The target, replication protein A3 from Percomorphaceae: MAGILDVPKPRITCSLLSQYISRPVCFVGRVEKVHPTGKTFTVADGEGKIATVELNDPLEEGLSGIVEVIGMVSNKGVLMASTYNLLREDKGIPFDLELYTEALKVIHDFPQHYPFEVAASG

The starting design, a 66-residue minibinder: SKRKRRLRKRERKLSFILFLLKARMMELVRTTSFDSKEGRKELRSLLRQMRKTMRQIEEVEEKLAQ

In silico complex, binder last:
């Protein structure tokens, strides 16, 4: 079986969730609300749009700050997490989620100006 | 025409610059430089350069369509 790749997972924002249904992704956002059961929590991207993260193992403690979620996007656009990591935020210098989201949008919008030398060399 | 050849050469150069800027930005995004002052400054500089380059490409494309 050669199908399982160590390919970096695409980094996405909320606006891209519908394009990544049933695909593995990496999502970075700010924790907004943790459900009392600990089974889900919500995250906001740098545009303030909200996504829901579903966990296999419920949280036993609270969760806050910037989280990196690695998982699959369900048919309903829920992030089915396989894992998550809290990202460090320095005191007085918070993680710049707005800049991160802006960078991802520019990266995603780029492809049609891309390869110029593949077809021709002058 | 000579004018269109110069415009296409400029567009090719700008597209290559944009490719390099995108590659650098994707690298910075992966290294989580967003929580350091230097990393944020570099990423903002790259964003400005990418937006400027994209506008320059749009201008060239508009001239080529004339």
């Amino acid at each position: 079986m050669a199908g399982i790749l160590d390919v970096p997972k695409p980094r996405i924002t909320c606006s891209l969730l519908s394009q990544y249904i049933s695909r593995p992704v990496c999502f970075v956002g700010r924790v907004e609300k943790v459900h009392p059961t600990g089974k889900t929590f919500t995250v906001a991207d740098g545009e303030g749009k909200i996504a829901t993260v579903e966990l296999n193992d419920p949280l036993e403690e609270g969760l806050s700050g910037i989280v990196e979620v690695i998982g699959m996007v369900s048919n309903k656009g829920v992030l089915m997490a396989s894992t998550y990591n809290l990202l460090r935020e320095d005191k007085g210098i918070p993680f710049d989620l707005e800049l991160y989201t802006e960078a991802l949008k520019v990266i995603h919008d780029f492809p049609q100006h891309y390869p110029f030398e593949v077809a021709a060399s002058g | 025409s000579k004018r269109k050849r110069r415009l296409r050469k400029r567009e090719r150069k700008l597209s290559f610059i944009l490719f390099l800027l995108k590659a650098r930005m994707m690298e910075l995004v992966r290294t989580t430089s967003f929580d350091s002052k230097e990393g944020r400054k570099e990423l903002r500089s790259l964003l400005r350069q990418m937006r400027k380059t994209m506008r320059q490409i749009e201008e060239v494309e508009e001239k080529l369509a004339q």

The binder's two helices lay against a largely hydrophobic target helix bearing Leu99, Tyr100, Glu102, Ala103, Val106 and Ile107. Flanking target loops supplied Phe95 and Asp96 at one end, near the binder's connecting loop, and Phe110 and Tyr114 at the other.

All structures and binding effects here were computed, not measured. Each design was built from, and compared with, the best so far: the incumbent.

## Design 1: positions 12 and 40

With tyrosine in place of Arg12 and glycine in place of Arg40, the binder was predicted to be an essentially unchanged partner. Position 12, on the first helix, went from no steady contact to grazing target Pro115 and Phe116. On the second helix, Arg40 had rested against target Asp96 and Leu99, while glycine only brushed Leu99. Neither mutation was kept.

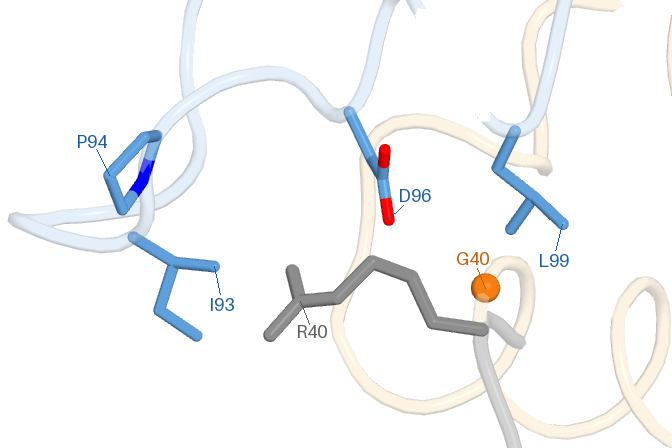
Glycine (orange) in place of Arg40 (gray), with target residues including Asp96 and Leu99 in blue. Dashes in these pictures mark polar contacts in a single prediction; the text counts only contacts that most of the models share.

## Design 2: position 22

Phenylalanine in place of Lys22 made no real difference to modelled complex formation. Both side chains reached from the first helix to target Ile107 and Phe110, suggesting that lysine's hydrocarbon stem already did what a ring could. Lysine stayed.

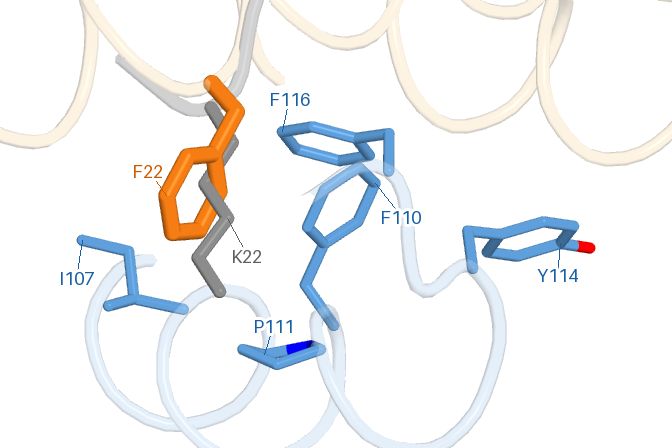
Phenylalanine in place of Lys22, with target Ile107 and Phe110.

## Design 3: position 47

The variant with tyrosine in place of Leu47 was predicted to bind far less strongly than the incumbent. Leucine, on the second helix, had nestled among target Leu99, Glu102, Ala103 and Val106. The variant could not be placed reliably, but a bulky ring plausibly crowded this meeting of helices.

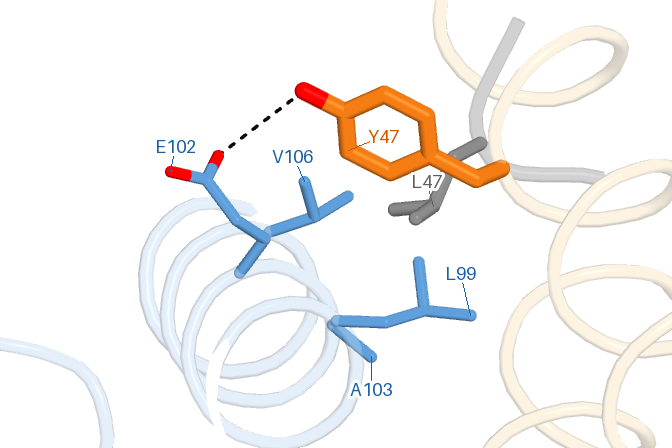
Tyrosine in place of Leu47, with target Leu99, Glu102, Ala103 and Val106.

## Design 4: position 47

The computed outcome of arginine in place of Leu47 was a loss of binding. Again, no dependable arrangement emerged. Although target Glu102 offered an opposite charge, a long, charged side chain probably suited leucine's mostly nonpolar surroundings poorly.

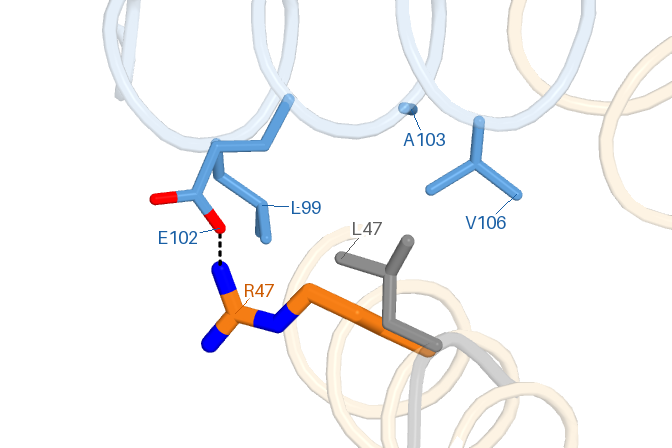
Arginine in place of Leu47, with target Leu99, Glu102, Ala103 and Val106.

## Design 5: position 44

Predicted affinity went up with lysine in place of Arg44, making this the incumbent. On the second helix, lysine kept arginine's contact with target Leu99 but gave up its salt bridge to Asp96. Those contacts do not explain the gain.

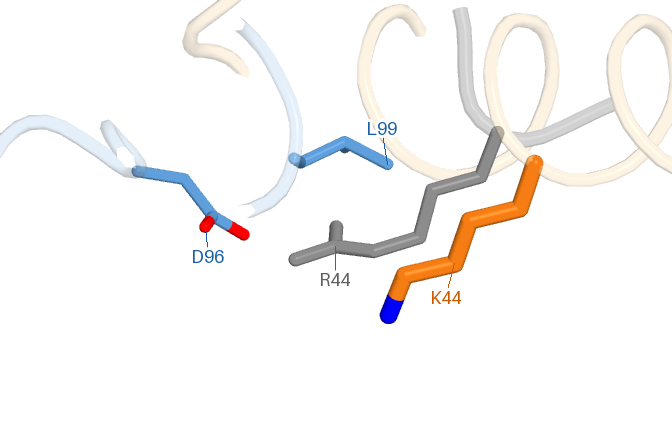
Lysine in place of Arg44, with target Asp96 and Leu99.

## Design 6: positions 44 and 47

Given glutamate in place of Lys44 and valine in place of Leu47, the binder was expected to hold the target about as tightly as before. Glutamate still leaned on target Leu99 despite the charge reversal. The shorter valine kept target Glu102 and Ala103 but lost Val106, which binder Arg51 picked up, perhaps compensating. The incumbent stood.

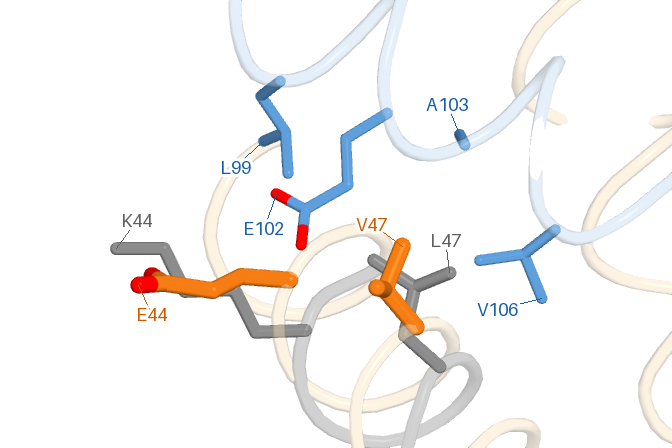
Valine in place of Leu47 and glutamate in place of Lys44, with target Leu99, Glu102 and Val106.

## Design 7: position 11

Methionine in place of Glu11 had little consequence for predicted complex formation and was not kept. Glutamate, on the first helix, had only grazed target Tyr114, and methionine found no lasting contact, consistent with a position outside the interface's core.

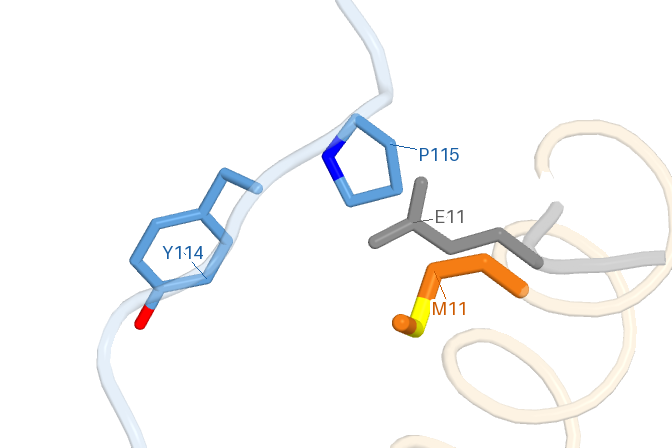
Methionine in place of Glu11, with target Tyr114 and Pro115.

## Design 8: positions 11 and 32

The variant with leucine in place of Glu11 and phenylalanine in place of Thr32 was modelled as binding more strongly, and became the incumbent. Leu11 had no steady contact. In the binder's loop, where threonine had lacked a partner, Phe32 reached target Val28, Leu87, Phe95 and Tyr100. Covering that hydrophobic patch seems the likelier cause, though it was not tested alone.

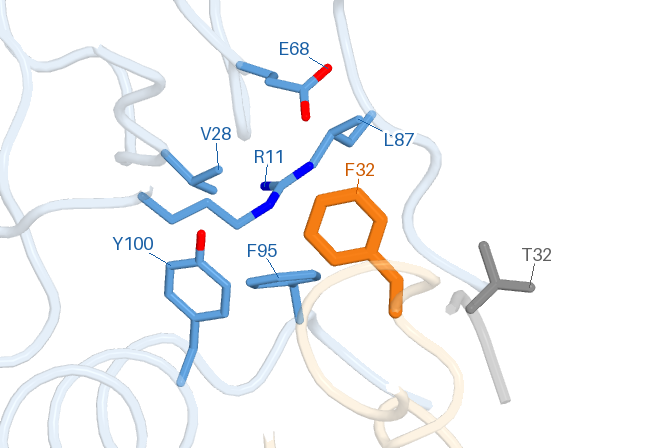
Phenylalanine in place of Thr32, with target Val28, Leu87, Phe95 and Tyr100.

## Design 9: positions 26 and 40

The outcome of leucine in place of Met26 and methionine in place of Arg40 was a large predicted loss of binding. Position 26, on the first helix, still met target Ile107. Met40 added contact with target Phe95 but lacked the hydrogen bond arginine had been making to Pro94's backbone. Binder Phe32 also lost target Val28 and Phe95, so the pair may have unsettled the loop.

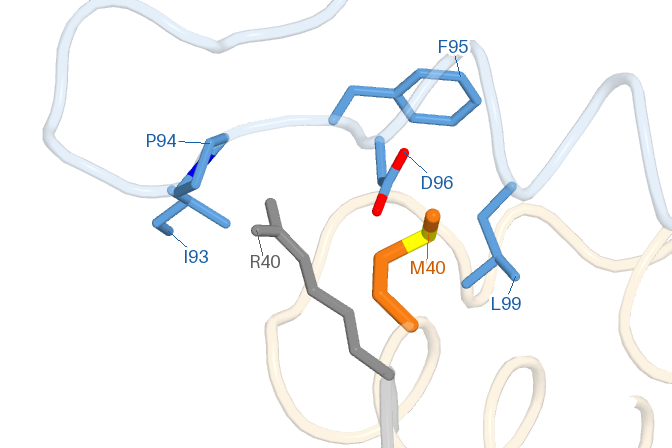
Methionine in place of Arg40, with target Pro94, Phe95, Asp96 and Leu99.

## Design 10: positions 35 and 47

Predicted affinity rose sharply with glutamine in place of Asp35 and isoleucine in place of Leu47, and both were carried forward. In the loop, Gln35 kept contact with target Phe95 and added a hydrogen bond to Asp96's backbone. Ile47 held target Glu102 and Ala103 but lost Val106. Binder Arg40 traded its bond to target Pro94 for a salt bridge with Asp96. Removing a negative charge beside an acidic target loop may have helped, but neither mutation was isolated.

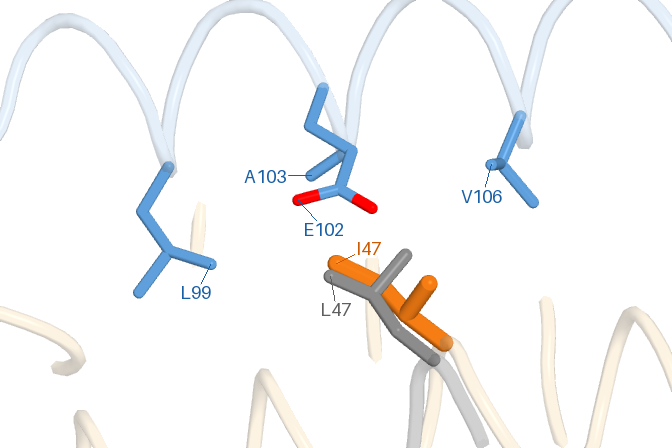
Isoleucine in place of Leu47, with target Leu99, Glu102, Ala103 and Val106.

## Design 11: positions 29 and 43

With methionine in place of Val29 and lysine in place of Leu43, the binder was predicted to be a far looser partner. Val29, on the first helix, had touched target Tyr100, while Leu43, on the second, had covered target Leu99 and Ala103. No trustworthy placement emerged, so crowding at 29 and a buried charge at 43 remain only possible causes.

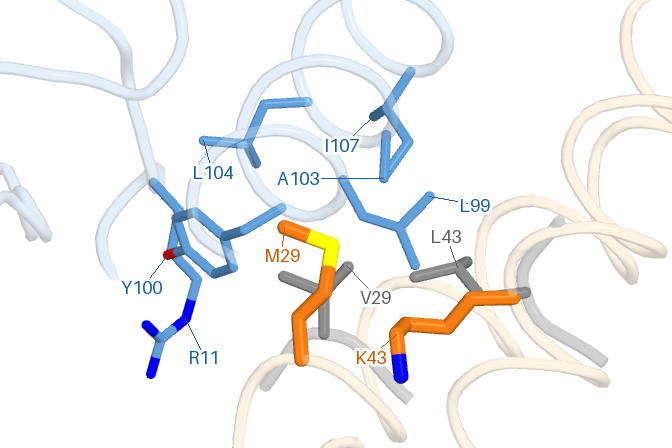
Methionine in place of Val29 and lysine in place of Leu43, with target Leu99, Tyr100 and Ala103.

## Design 12: positions 29 and 35

Tyrosine in place of Val29 and leucine in place of Gln35 brought a large loss in modelled complex formation. Tyr29 reached beyond target Tyr100 to Arg11, Ala103, Leu104 and Ile107, even making backbone hydrogen bonds. Leu35 kept target Phe95 but forfeited the hydrogen bond to Asp96, with which binder Phe34 also lost contact. The added contacts apparently could not offset a strained fit or a loosened loop.

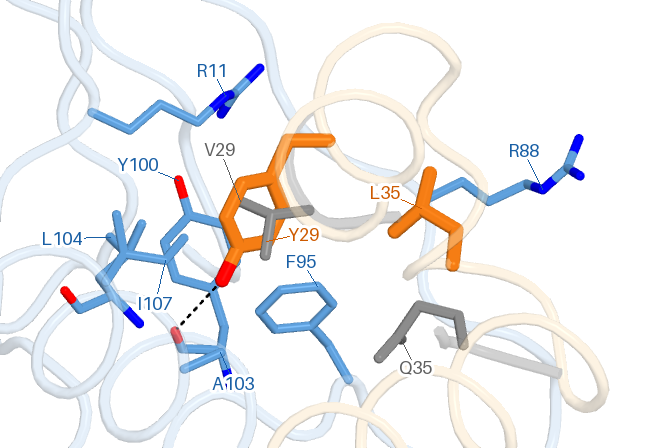
Tyrosine in place of Val29 and leucine in place of Gln35, with target Phe95, Tyr100 and Leu104.

## Design 13: positions 25 and 40

The variant with arginine in place of Met25 and asparagine in place of Arg40 was expected to bind far less strongly. Met25, on the first helix, had spanned target Ala103, Val106 and Ile107. Arginine kept only Ala103, bonding to its backbone, and formed a salt bridge with target Glu117. Asn40 retained target Leu99 but lost the Asp96 bridge. Putting charge on a nonpolar surface may have been costly, though either mutation could have contributed.

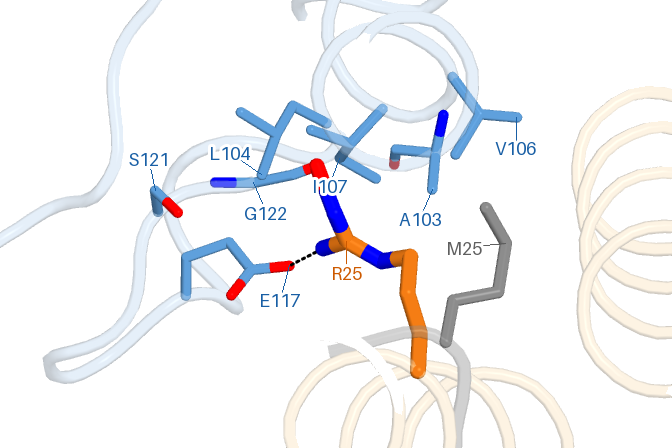
Arginine in place of Met25, with target Ala103, Val106, Ile107 and Glu117.

## Design 14: positions 25 and 61

The computed outcome of isoleucine in place of Met25 and leucine in place of Glu61 was no real change in binding. Ile25 kept only target Ile107, and Leu61, late in the second helix, lost a faint contact with target His113. Position 25 seemed to tolerate a shorter reach when it stayed hydrophobic. Neither mutation was retained.

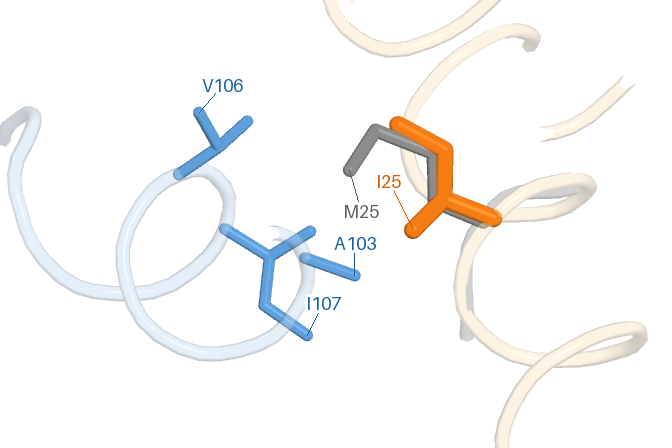
Isoleucine in place of Met25, with target Ala103, Val106 and Ile107.

## Design 15: positions 16 and 54

Predicted affinity stayed about the same with lysine in place of Phe16 and glutamate in place of Met54. Neither residue at 16 held a steady contact. On the second helix, Glu54 kept target Phe110, lost His113 and sat near the like-charged Asp109, a repulsion perhaps softened by water. The incumbent remained.

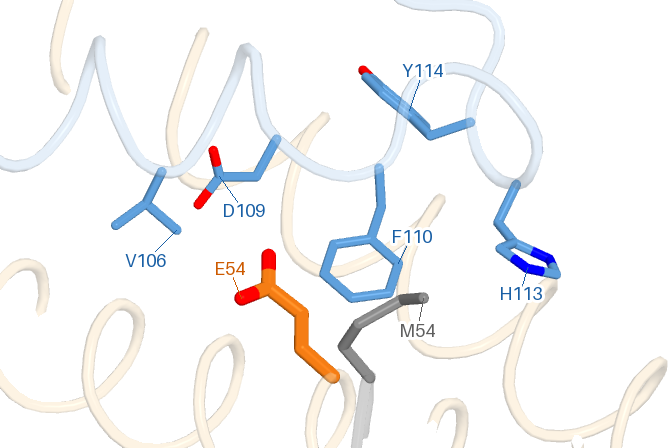
Glutamate in place of Met54, with target Asp109, Phe110 and His113.

## Design 16: position 50

With alanine in place of Met50, the binder became a tighter predicted partner and the new incumbent. Methionine, on the second helix, had lain against target Val106 and Phe110, whereas alanine only skimmed Val106. However, binder Phe19 and Lys22 gained contact with target Ile4, and Lys22 hydrogen-bonded to the backbone of target Asp109. Removing bulk may have let the first helix settle closer.

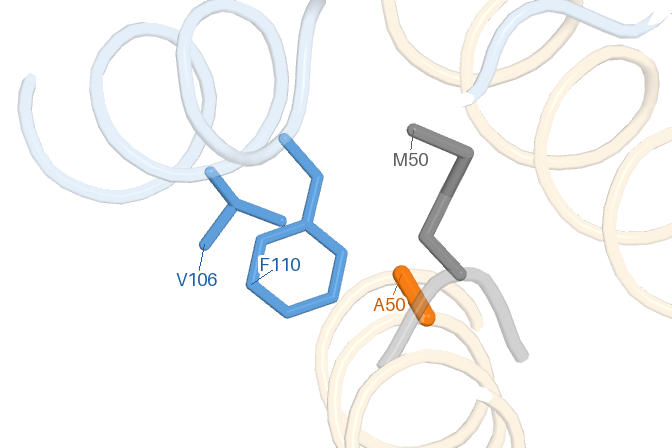
Alanine in place of Met50, with target Val106 and Phe110.

## Design 17: position 43

Phenylalanine in place of Leu43 meant a large loss for computed complex formation. The ring met the same target residues, Leu99 and Ala103, and the first helix even gained contacts. These give no clear explanation, although the space may have been too tight for a rigid ring.

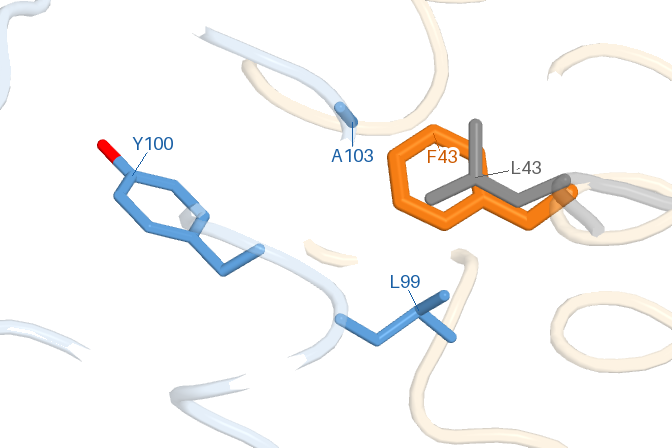
Phenylalanine in place of Leu43, with target Leu99, Tyr100 and Ala103.

## Design ағ18: position 35

The variant with asparagine in place of Gln35 was predicted to bind about as strongly as the incumbent. It preserved the contact with target Phe95 and the bond to Ascp96's backbone, adding another to Pro94's. Either amide seemed to serve, and glutamine stayed.

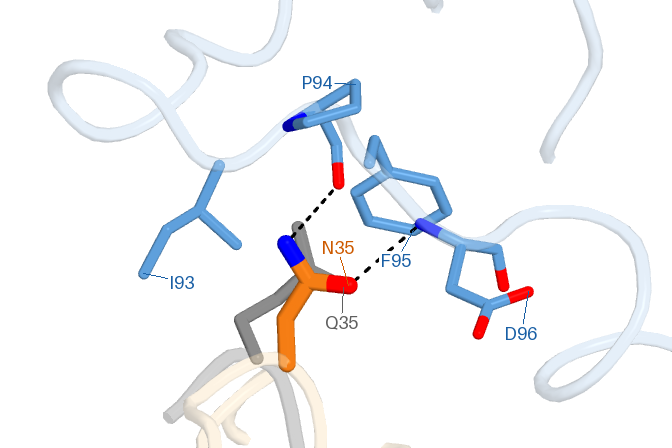
Asparagine in place of Gln35, with target Pro94, Phe95 and Asp96.

## Design 19: position 34

The outcome of isoleucine in place of Phe34 was no real change in predicted binding. This loop position kept target Phe95, Asp96 and Tyr100 and added Leu99, although binder Gln35 and Arg40 lost their polar links to Asp96. A ring appeared unnecessary here, but the incumbent stood.

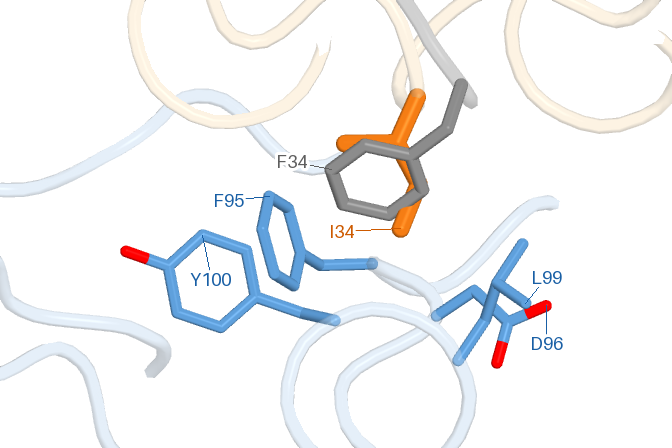
Isoleucine in place of Phe34, with target Phe95, Asp96, Leu99 and Tyr100.

## What the predictions favored

Design 16 was the overall best, with far stronger predicted binding than the start: SKRKRRLRKRLRKLSFILFLLKARMMELVRTFSFQSKEGRKELKSLIRQARKTMRQIEEVEEKLAQ

It carried Leu11, Phe32, Gln35, Lys44, Ile47 and Ala50.

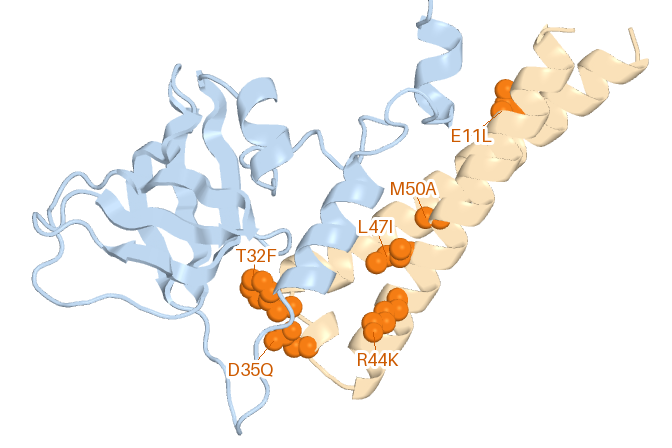
The final complex, with the target pale blue, the binder pale orange and side chains differing from the start as orange spheres.

Against the target helix, the predictions favored moderately sized nonpolar side chains: methionine or isoleucine at binder position 25, valine at 29, leucine at 43 and a branched aliphatic residue at 47. Alanine was preferred to methionine at 50, and lysine to arginine at 44. Around target Phe95 and Asp96, the favored designs combined an aromatic residue at 32, a hydrophobic one at 34 and a neutral, hydrogen-bonding amide at 35.

The predictions argued against aromatic rings at 43 and 47 and positive charge at 47. Less certainly, since those mutations came in pairs, they discouraged extra bulk at 29 and positive charge at 25 or 43. Across this surface, a side chain's fit appeared to matter more than how many target residues it touched.